Interviewer: The target is a DUF1573 domain-containing protein from an unclassified Alistipes.

Target sequence: MKTVKIACSLLGIAGVCLGWPGCGNGAASASPEIETDTLIDLGKFPISRDTVFNVVYRNAGTEPLQIDRIETTCGCLSVVSLRPRPLAPGDTASVRLRVHPVVPGYFEQEADLIAEGYDLPVRISVKGFGQNK

Starting minibinder sequence: QQKFKSFEEFMRYMEELLKGNPLKDFVMQMMRENYEKFKKVPSKKAYEDFTDDVGEEFHELIKKNRKHRRILYKAHQAFMHFLAQEFKRRRQQ

Backbone model:
Amino acid sequence: MKTVKIACSLLGIAGVCLGWPGCGNGAASASPEIETDTLIDLGKFPISRDTVFNVVYRNAGTEPLQIDRIETTCGCLSVVSLRPRPLAPGDTASVRLRVHPVVPGYFEQEADLIAEGYDLPVRISVKGFGQNK
Amino acid sequence: QQKFKSFEEFMRYMEELLKGNPLKDFVMQMMRENYEKFKKVPSKKAYEDFTDDVGEEFHELIKKNRKHRRILYKAHQAFMHFLAQEFKRRRQQ
């Protein structure tokens, strides 16, 4: 009987979902394809002076990569230098960061790499242990 | 950069900051015990050693309680800023 095929025509309404599921995976464009350490452990560091370090990253995508800015969770972590030009696919670069003097003890802050054309940042956690010594 | 007139005022702030957190009573008791130790710190060198020790204590707490790390870091930072303010006051007396 063809009644099941009419129900299969209602399953053609599920064909409306076909476009939707494929479109719903647009999350793949939400953040850039960057190869980097997402956790930087500075270990023990002195709190009496700035600590400067580099974060190396690679453009693992197929498009030129421009990091527009880096946003941090406090002024105690800041950007020293950032590449001003787009990074070609497959190439590597570095960003130089600074930890300003903090109180002694545990330190954990985030740096968000904000790339041109992407909605979501790449988040890097920076941790360590500040000491008076 | 909050300034507090006393440890009691600081602890009232800490109670509000930690309100609803399951570690509130533990952290506040740890701060009371460390404040009692702080009152007996005799020199700048001893103060530096003491604050490094407090830092180790908070580090271990955060390691054991990773899902609370952000609030525990805030509490630690606030406590260390308070102790620095109190130590400076002591020197000026």

Designer: Every structure and outcome here is computed rather than measured, and real binding may differ.

Interviewer: What happens with D52V+G55Y in the binder?

Designer: The modelled interface deteriorates, so we keep the starting design. Asp52, in the binder's third helix, hydrogen bonds to the target's Asn132, which a valine side chain cannot do. Nearby Gly55 lies close to the target's Gly105, Tyr106 and Phe129, where tyrosine may be too bulky. The variant cannot be placed reliably, so these explanations are inferences, and either mutation could be responsible.

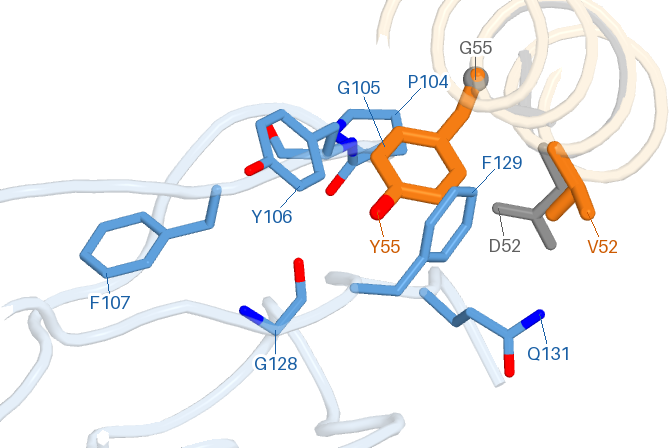
D52V+G55Y is overlaid on the earlier pose near the target's Gly105, Tyr106, Phe129 and Gln131, with old side chains gray, new ones orange and target residues blue. Here and below, any dashes link polar atoms that lie close in one sampled model; some don't hold up in repeat predictions, and the text doesn't count them.

Interviewer: What about Q77I?

Designer: Predicted affinity is about the same, and we leave the mutation out. Gln77, in the binder's fourth helix, only grazes the target's Val103. Isoleucine might suit that nonpolar neighbor, but the variant's placement is too uncertain to tell whether they meet.

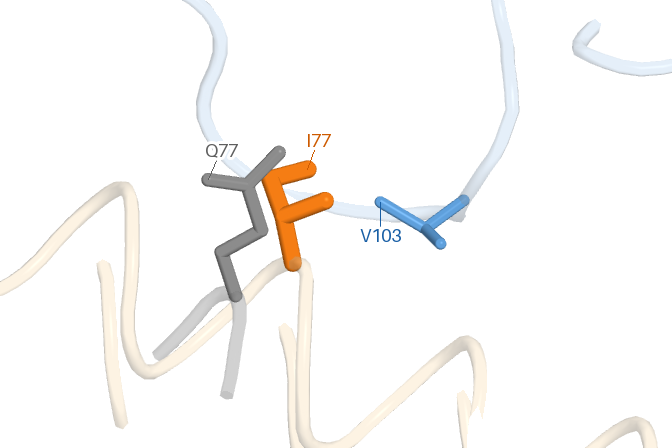
Q77I is shown beside the target's Val103.

Interviewer: How does R66Y fare?

Designer: The modelled interface is essentially unchanged, so Arg66 stays. From a binder loop, it forms a salt bridge with the target's Glu108. Tyrosine hydrogen bonds to the same residue, which suggests that a positive charge is not essential at this position.

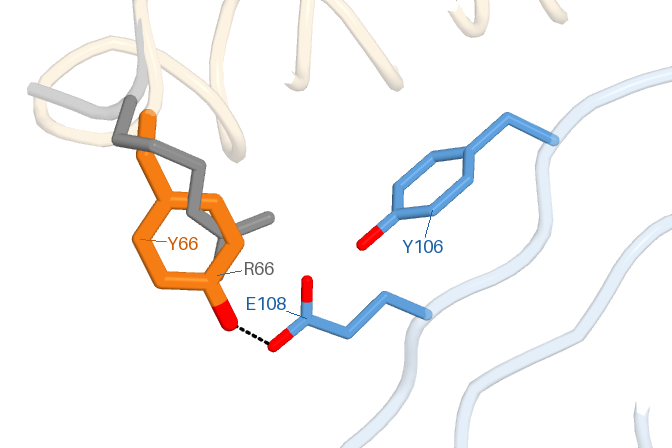
R66Y is shown with the target's Tyr106 and Glu108.

Interviewer: And H76Q?

Designer: Predicted affinity is much higher, and this becomes the working design. His76, in the binder's fourth helix, hydrogen bonds to the backbone of the target's Pro104. Glutamine instead lies against the target's Gly105 and Tyr106 and bonds to the Tyr106 backbone. Its flexible, amide-tipped side chain probably fits this junction of loop and strand better than a ring does. The binder's Arg70 also no longer sits near the like-charged Arg123 of the target.

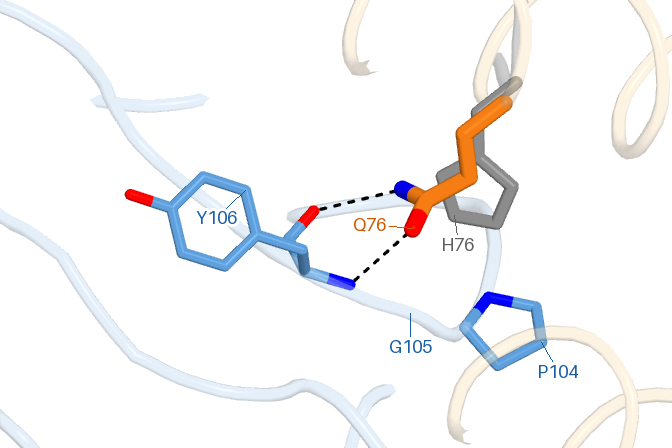
H76Q is shown with the target's Pro104, Gly105 and Tyr106.

Interviewer: What does G55P do?

Designer: It is predicted to destabilize the complex severely, and we discard it. The binder's Gly55 lightly brushes the target's Gly105 and Phe129. Proline could crowd them, and it lacks the backbone hydrogen that a helix needs for its internal bonding. No dependable arrangement emerges for the variant, so both explanations are tentative.

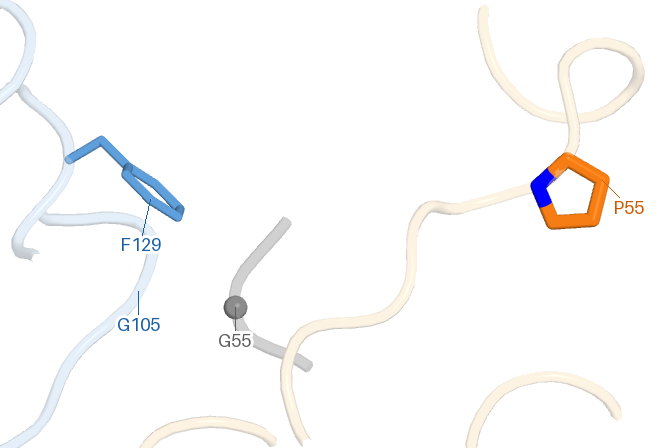
G55P is overlaid on the earlier pose beside the target's Gly105 and Phe129.

Interviewer: How about Y73F+M80L?

Designer: The modelled interface improves, and both mutations join the working design. In the binder's fourth helix, Tyr73 rests against the target's Tyr106 and hydrogen bonds to its Gln109. Phenylalanine gives up that bond but contacts both Tyr106 and Phe107. Leu80 covers the target's Val103 and Pro104, as methionine does, while the binder's His59 loses touch with Tyr106. A better nonpolar fit is plausible, though neither mutation can take the credit alone.

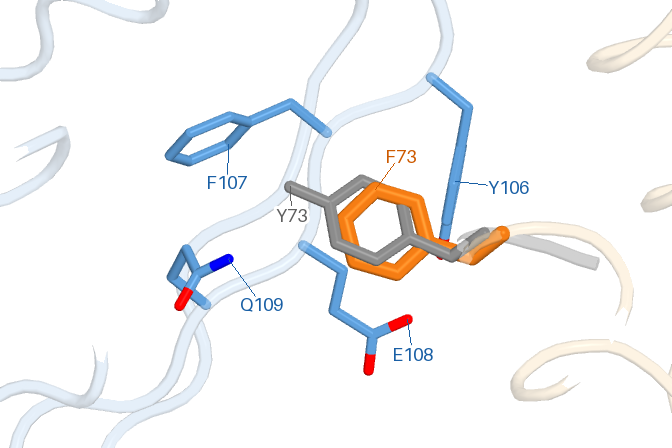
Y73F is shown with the target's Tyr106, Phe107, Glu108 and Gln109.

Interviewer: What is the effect of R69N?

Designer: It is expected to hurt, so we keep Arg69. This residue in the binder's fourth helix lies along the target's Glu108 and forms a salt bridge with it. Asparagine makes only a hydrogen bond there. Being short and neutral, it probably cannot replace arginine's combination of reach and charge.

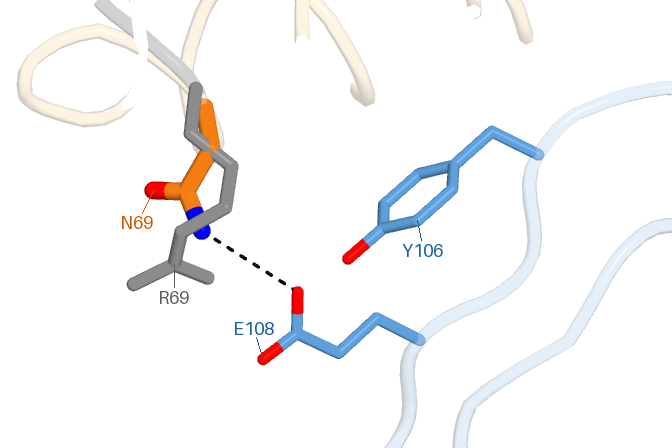
R69N is shown with the target's Tyr106 and Glu108.

Interviewer: What comes of G55E+I62R+R69F?

Designer: Predicted affinity is far lower, and none of these is kept. The variant has no trustworthy placement, so I can only reason from the old contacts. Glutamate adds bulk and charge where the binder's Gly55 approaches the target. Arginine replaces the nonpolar Ile62, which leans on the target's Tyr106. Phenylalanine at binder position 69 cannot form the salt bridge to the target's Glu108. Any of them could contribute.

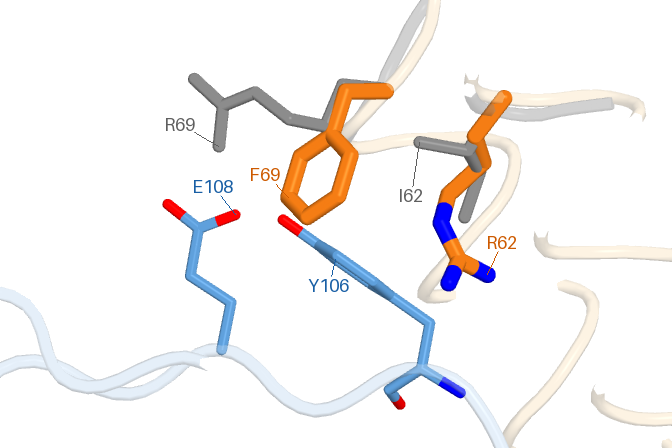
R69F and I62R are overlaid on the earlier pose near the target's Tyr106 and Glu108.

Interviewer: And E48Q+D52S+R66F?

Designer: The modelled interface deteriorates sharply, leaving the working design as it is. The binder's Glu48 bonds to the target's Asn132 through its own backbone, which glutamine could also do, and Arg66 now has no persistent partner. Asp52 contacts the target's Gln131 and hydrogen bonds to Asn132, including its backbone. Shortening it to serine is therefore my main suspect, but the variant's position is uncertain and the mutations are not separated.

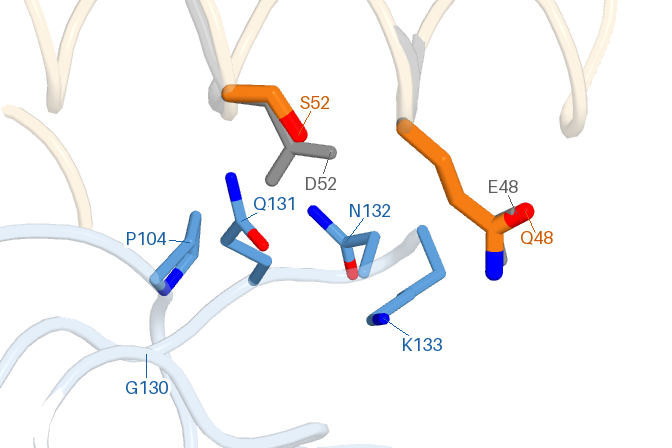
D52S and E48Q are overlaid on the earlier pose near the target's Gln131, Asn132 and Lys133.

Interviewer: What happens with E56Q+I62T?

Designer: The pair is predicted to destabilize the complex strongly, so we drop it. In the binder's third helix, Gln56 still touches the target's Phe129 but loses glutamate's salt bridge to the target's Lys44. Thr62 still meets the target's Tyr106, with less nonpolar surface than isoleucine offers. Either change could matter. Elsewhere, the binder's His59 regains the target's Tyr106 and Arg66 regains Glu108, but Arg70 again approaches the target's positive Arg123.

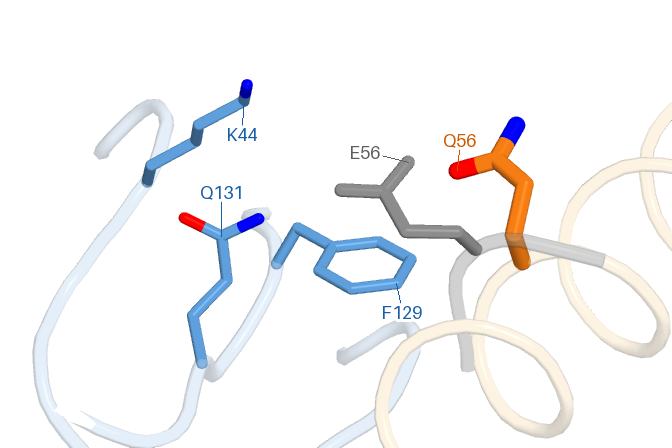
E56Q is shown with the target's Lys44, Phe129 and Gln131.

Interviewer: How does E57Q+R66E+A84L turn out?

Designer: Predicted affinity is higher, and all three enter the working design. Binder positions 57 and 66 have no lasting target contact before or after. In the fourth helix, Leu84 reaches far enough to graze the target's Val102 and Val103, unlike alanine. That may extend the nonpolar interface, but such light contact does not clearly explain the gain, and the charge changes may also play a part.

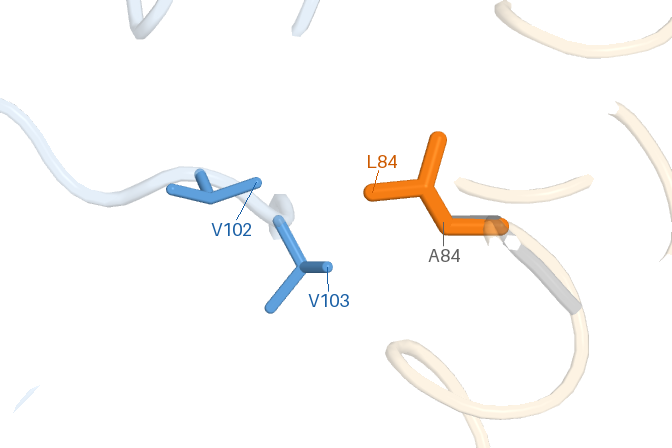
A84L is shown with the target's Val102 and Val103.

Interviewer: What about E48D+R69P+F73Y?

Designer: This is expected to hurt badly, and we do not keep it. The binder's Asp48 preserves the contacts with the target's Asn132. Pro69, however, loses arginine's contact with the target's Tyr106 and its salt bridge to Glu108, and may distort the helix. Tyr73 trades contact with Glu108 for a hydrogen bond to the target's Gln109. The binder's Arg70 also loses Glu108, and Leu80 loses the target's Pro104. Proline seems the likeliest cause, though it is not isolated.

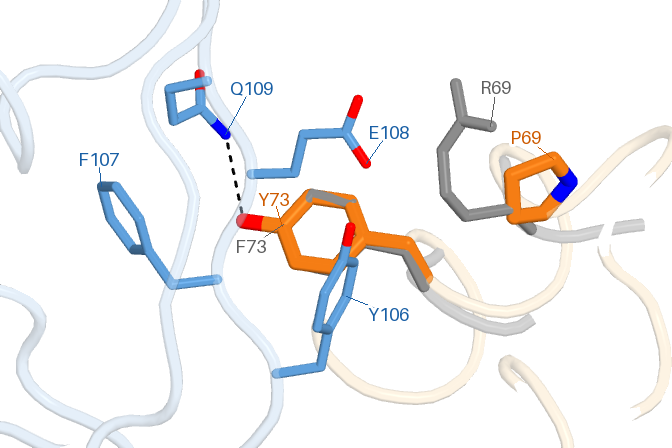
F73Y and R69P are shown with the target's Tyr106, Phe107, Glu108 and Gln109.

Interviewer: What does Q76T+Q77I do?

Designer: The modelled interface deteriorates, so both glutamines stay. The binder's Thr76 loses the contacts with the target's Gly105 and Tyr106, including the backbone hydrogen bond, presumably because it is too short. Ile77 skims the target's Val103 and Tyr106 just as glutamine does. The binder's His59 gains Tyr106, while Leu80 loses the target's Pro104. Since Q77I alone makes little difference in the starting design, position 76 is the likelier cause.

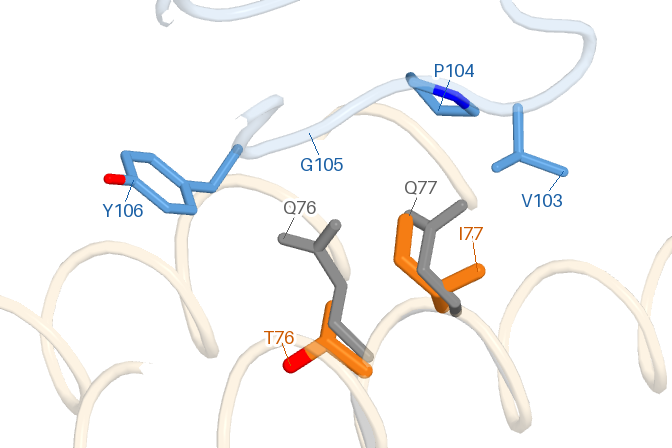
Q76T+Q77I is shown with the target's Val103, Pro104, Gly105 and Tyr106.

Interviewer: And E48R+R69N+F73Y?

Designer: Predicted affinity is lower, and the working design stands. The binder's Arg48 keeps the contacts with the target's Asn132 despite the reversed charge. Asn69 hardly reaches the target's Glu108 and loses the salt bridge, in line with the result for R69N alone. Tyr73 again bonds to the target's Gln109 while losing Glu108, and the binder's Leu80 slips off the target's Pro104. The effect of the tyrosine itself remains unresolved.

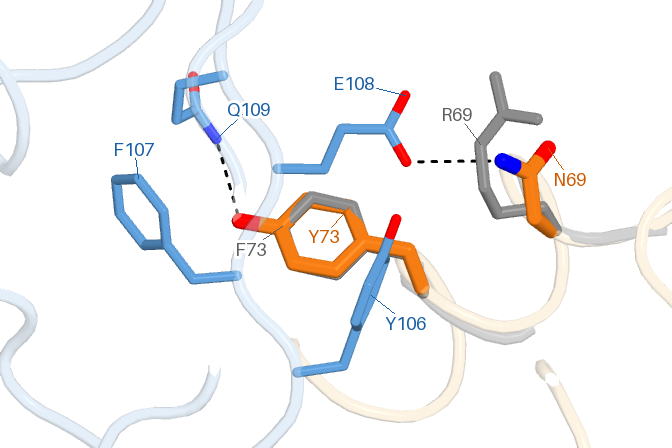
F73Y and R69N are shown with the target's Tyr106, Phe107, Glu108 and Gln109.

Interviewer: How does E33K+E48D fare?

Designer: No real change in affinity is predicted, and neither mutation is adopted. Position 33, in the binder's second helix, makes no regular target contact as glutamate or lysine. Asp48 still touches the target's Asn132 and bonds to it through the binder's backbone, so side-chain length probably matters little there.

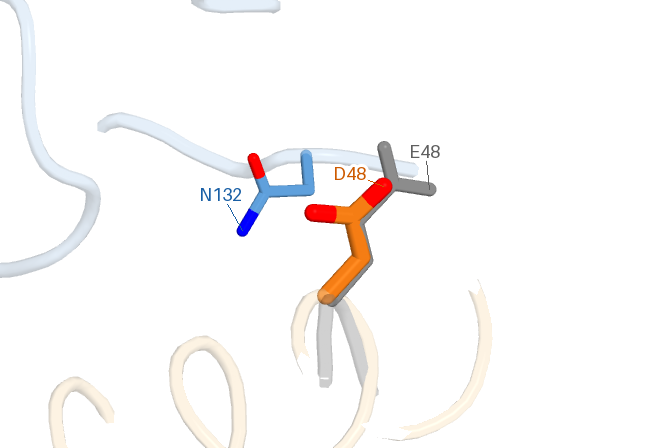
E48D is shown beside the target's Asn132.

Interviewer: What about E48D+H81Q?

Designer: The pair is expected neither to help nor to hurt, so we leave it out. The binder's Asp48 again maintains its hold on the target's Asn132. His81, in the fourth helix, sits against the target's Val103, which glutamine only brushes. That contact apparently contributes little.

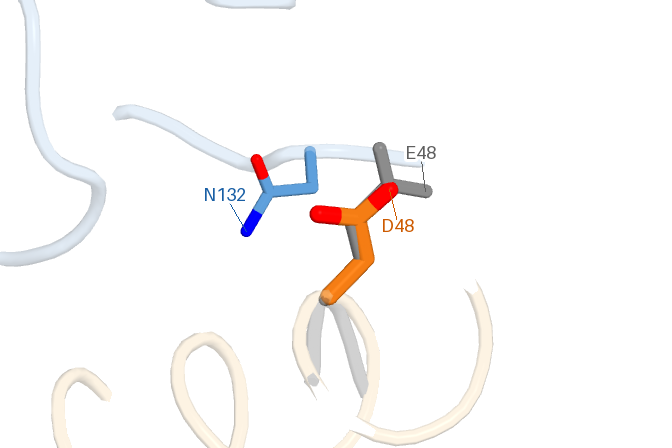
E48D is shown with the target's Asn132.

Interviewer: What happens with H59F?

Designer: The modelled interface holds level, and His59 stays. In the binder's third helix, histidine rests against the target's Phe129, while phenylalanine reaches both Phe129 and Tyr106. A nonpolar ring suits these aromatic neighbors chemically, yet the added contact brings no predicted gain, for reasons the contacts do not reveal.

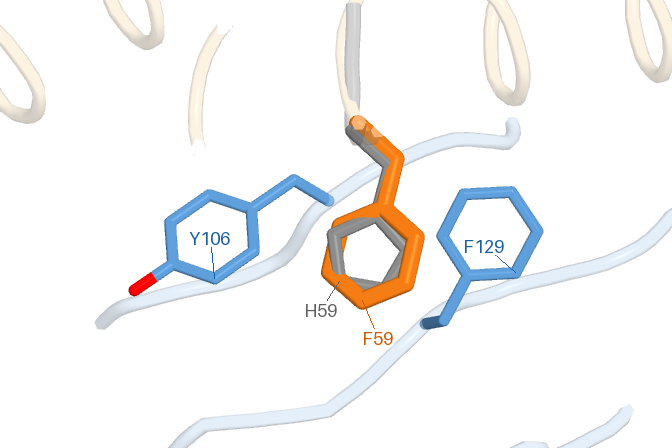
H59F is shown with the target's Tyr106 and Phe129.

Interviewer: And E48S?

Designer: Predicted affinity barely moves, so we keep Glu48. Even the small, neutral serine retains the contact and the binder's backbone hydrogen bond with the target's Asn132, although the binder's Leu80 loses the target's Pro104. This supports the idea that position 48 works mainly through its backbone.

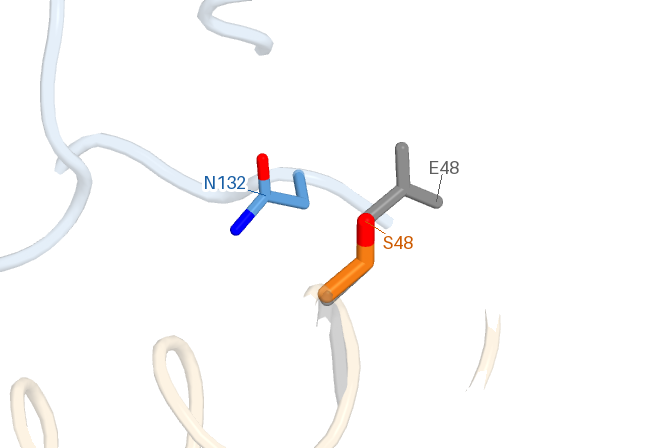
E48S is shown beside the target's Asn132.

Interviewer: Which design is best overall?

Designer: It is the working design carrying E57Q+R66E+Y73F+H76Q+M80L+A84L. Its predicted affinity is much higher than that of the starting design, and its interface is modelled with confidence.

Final sequence: QQKFKSFEEFMRYMEELLKGNPLKDFVMQMMRENYEKFKKVPSKKAYEDFTDDVGEQFHELIKKNEKHRRILFKAQQAFLHFLLQEFKRRRQQ

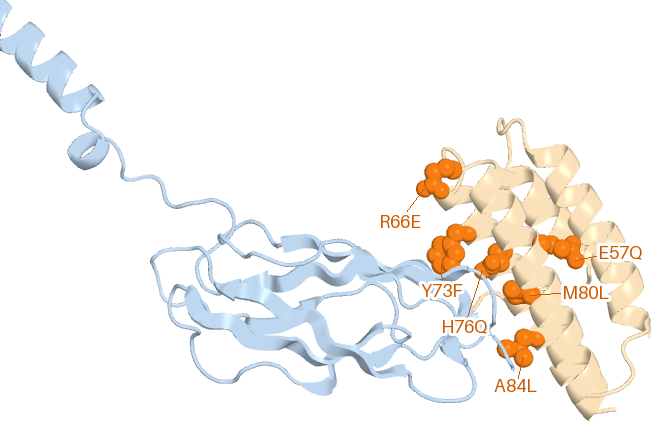
The whole final complex is shown with the target pale blue, the binder pale orange and the side chains that differ from the start as orange spheres.

Interviewer: What does this target want from a binder?

Designer: The predictions favor nonpolar coverage of the target's stretch from Val103 to Phe107, anchored by polar contacts. The clearest preferences are glutamine at binder position 76, bonding to the target's Tyr106 backbone, and a long, positive arginine at 69, pairing with the target's Glu108. The binder's Arg70 adds salt bridges to Glu108 and Glu110.

Around these, the predictions favor the binder's nonpolar Ile62 and Phe73 against the target's Tyr106, and leucines at 80 and 84 near its Val103, though that evidence comes from combined mutations. So does the case for keeping the binder's Asp52, which hydrogen bonds to the target's Asn132, and Glu56, which lies against the target's Phe129 but no longer shows its Lys44 salt bridge in the final model.

Binder positions 48, 59, 66, 77 and 81 appear more tolerant. The predictions argue against proline in the contacting helices, against short side chains at 69 or 76 and, less directly, against anything bulky in place of the binder's Gly55.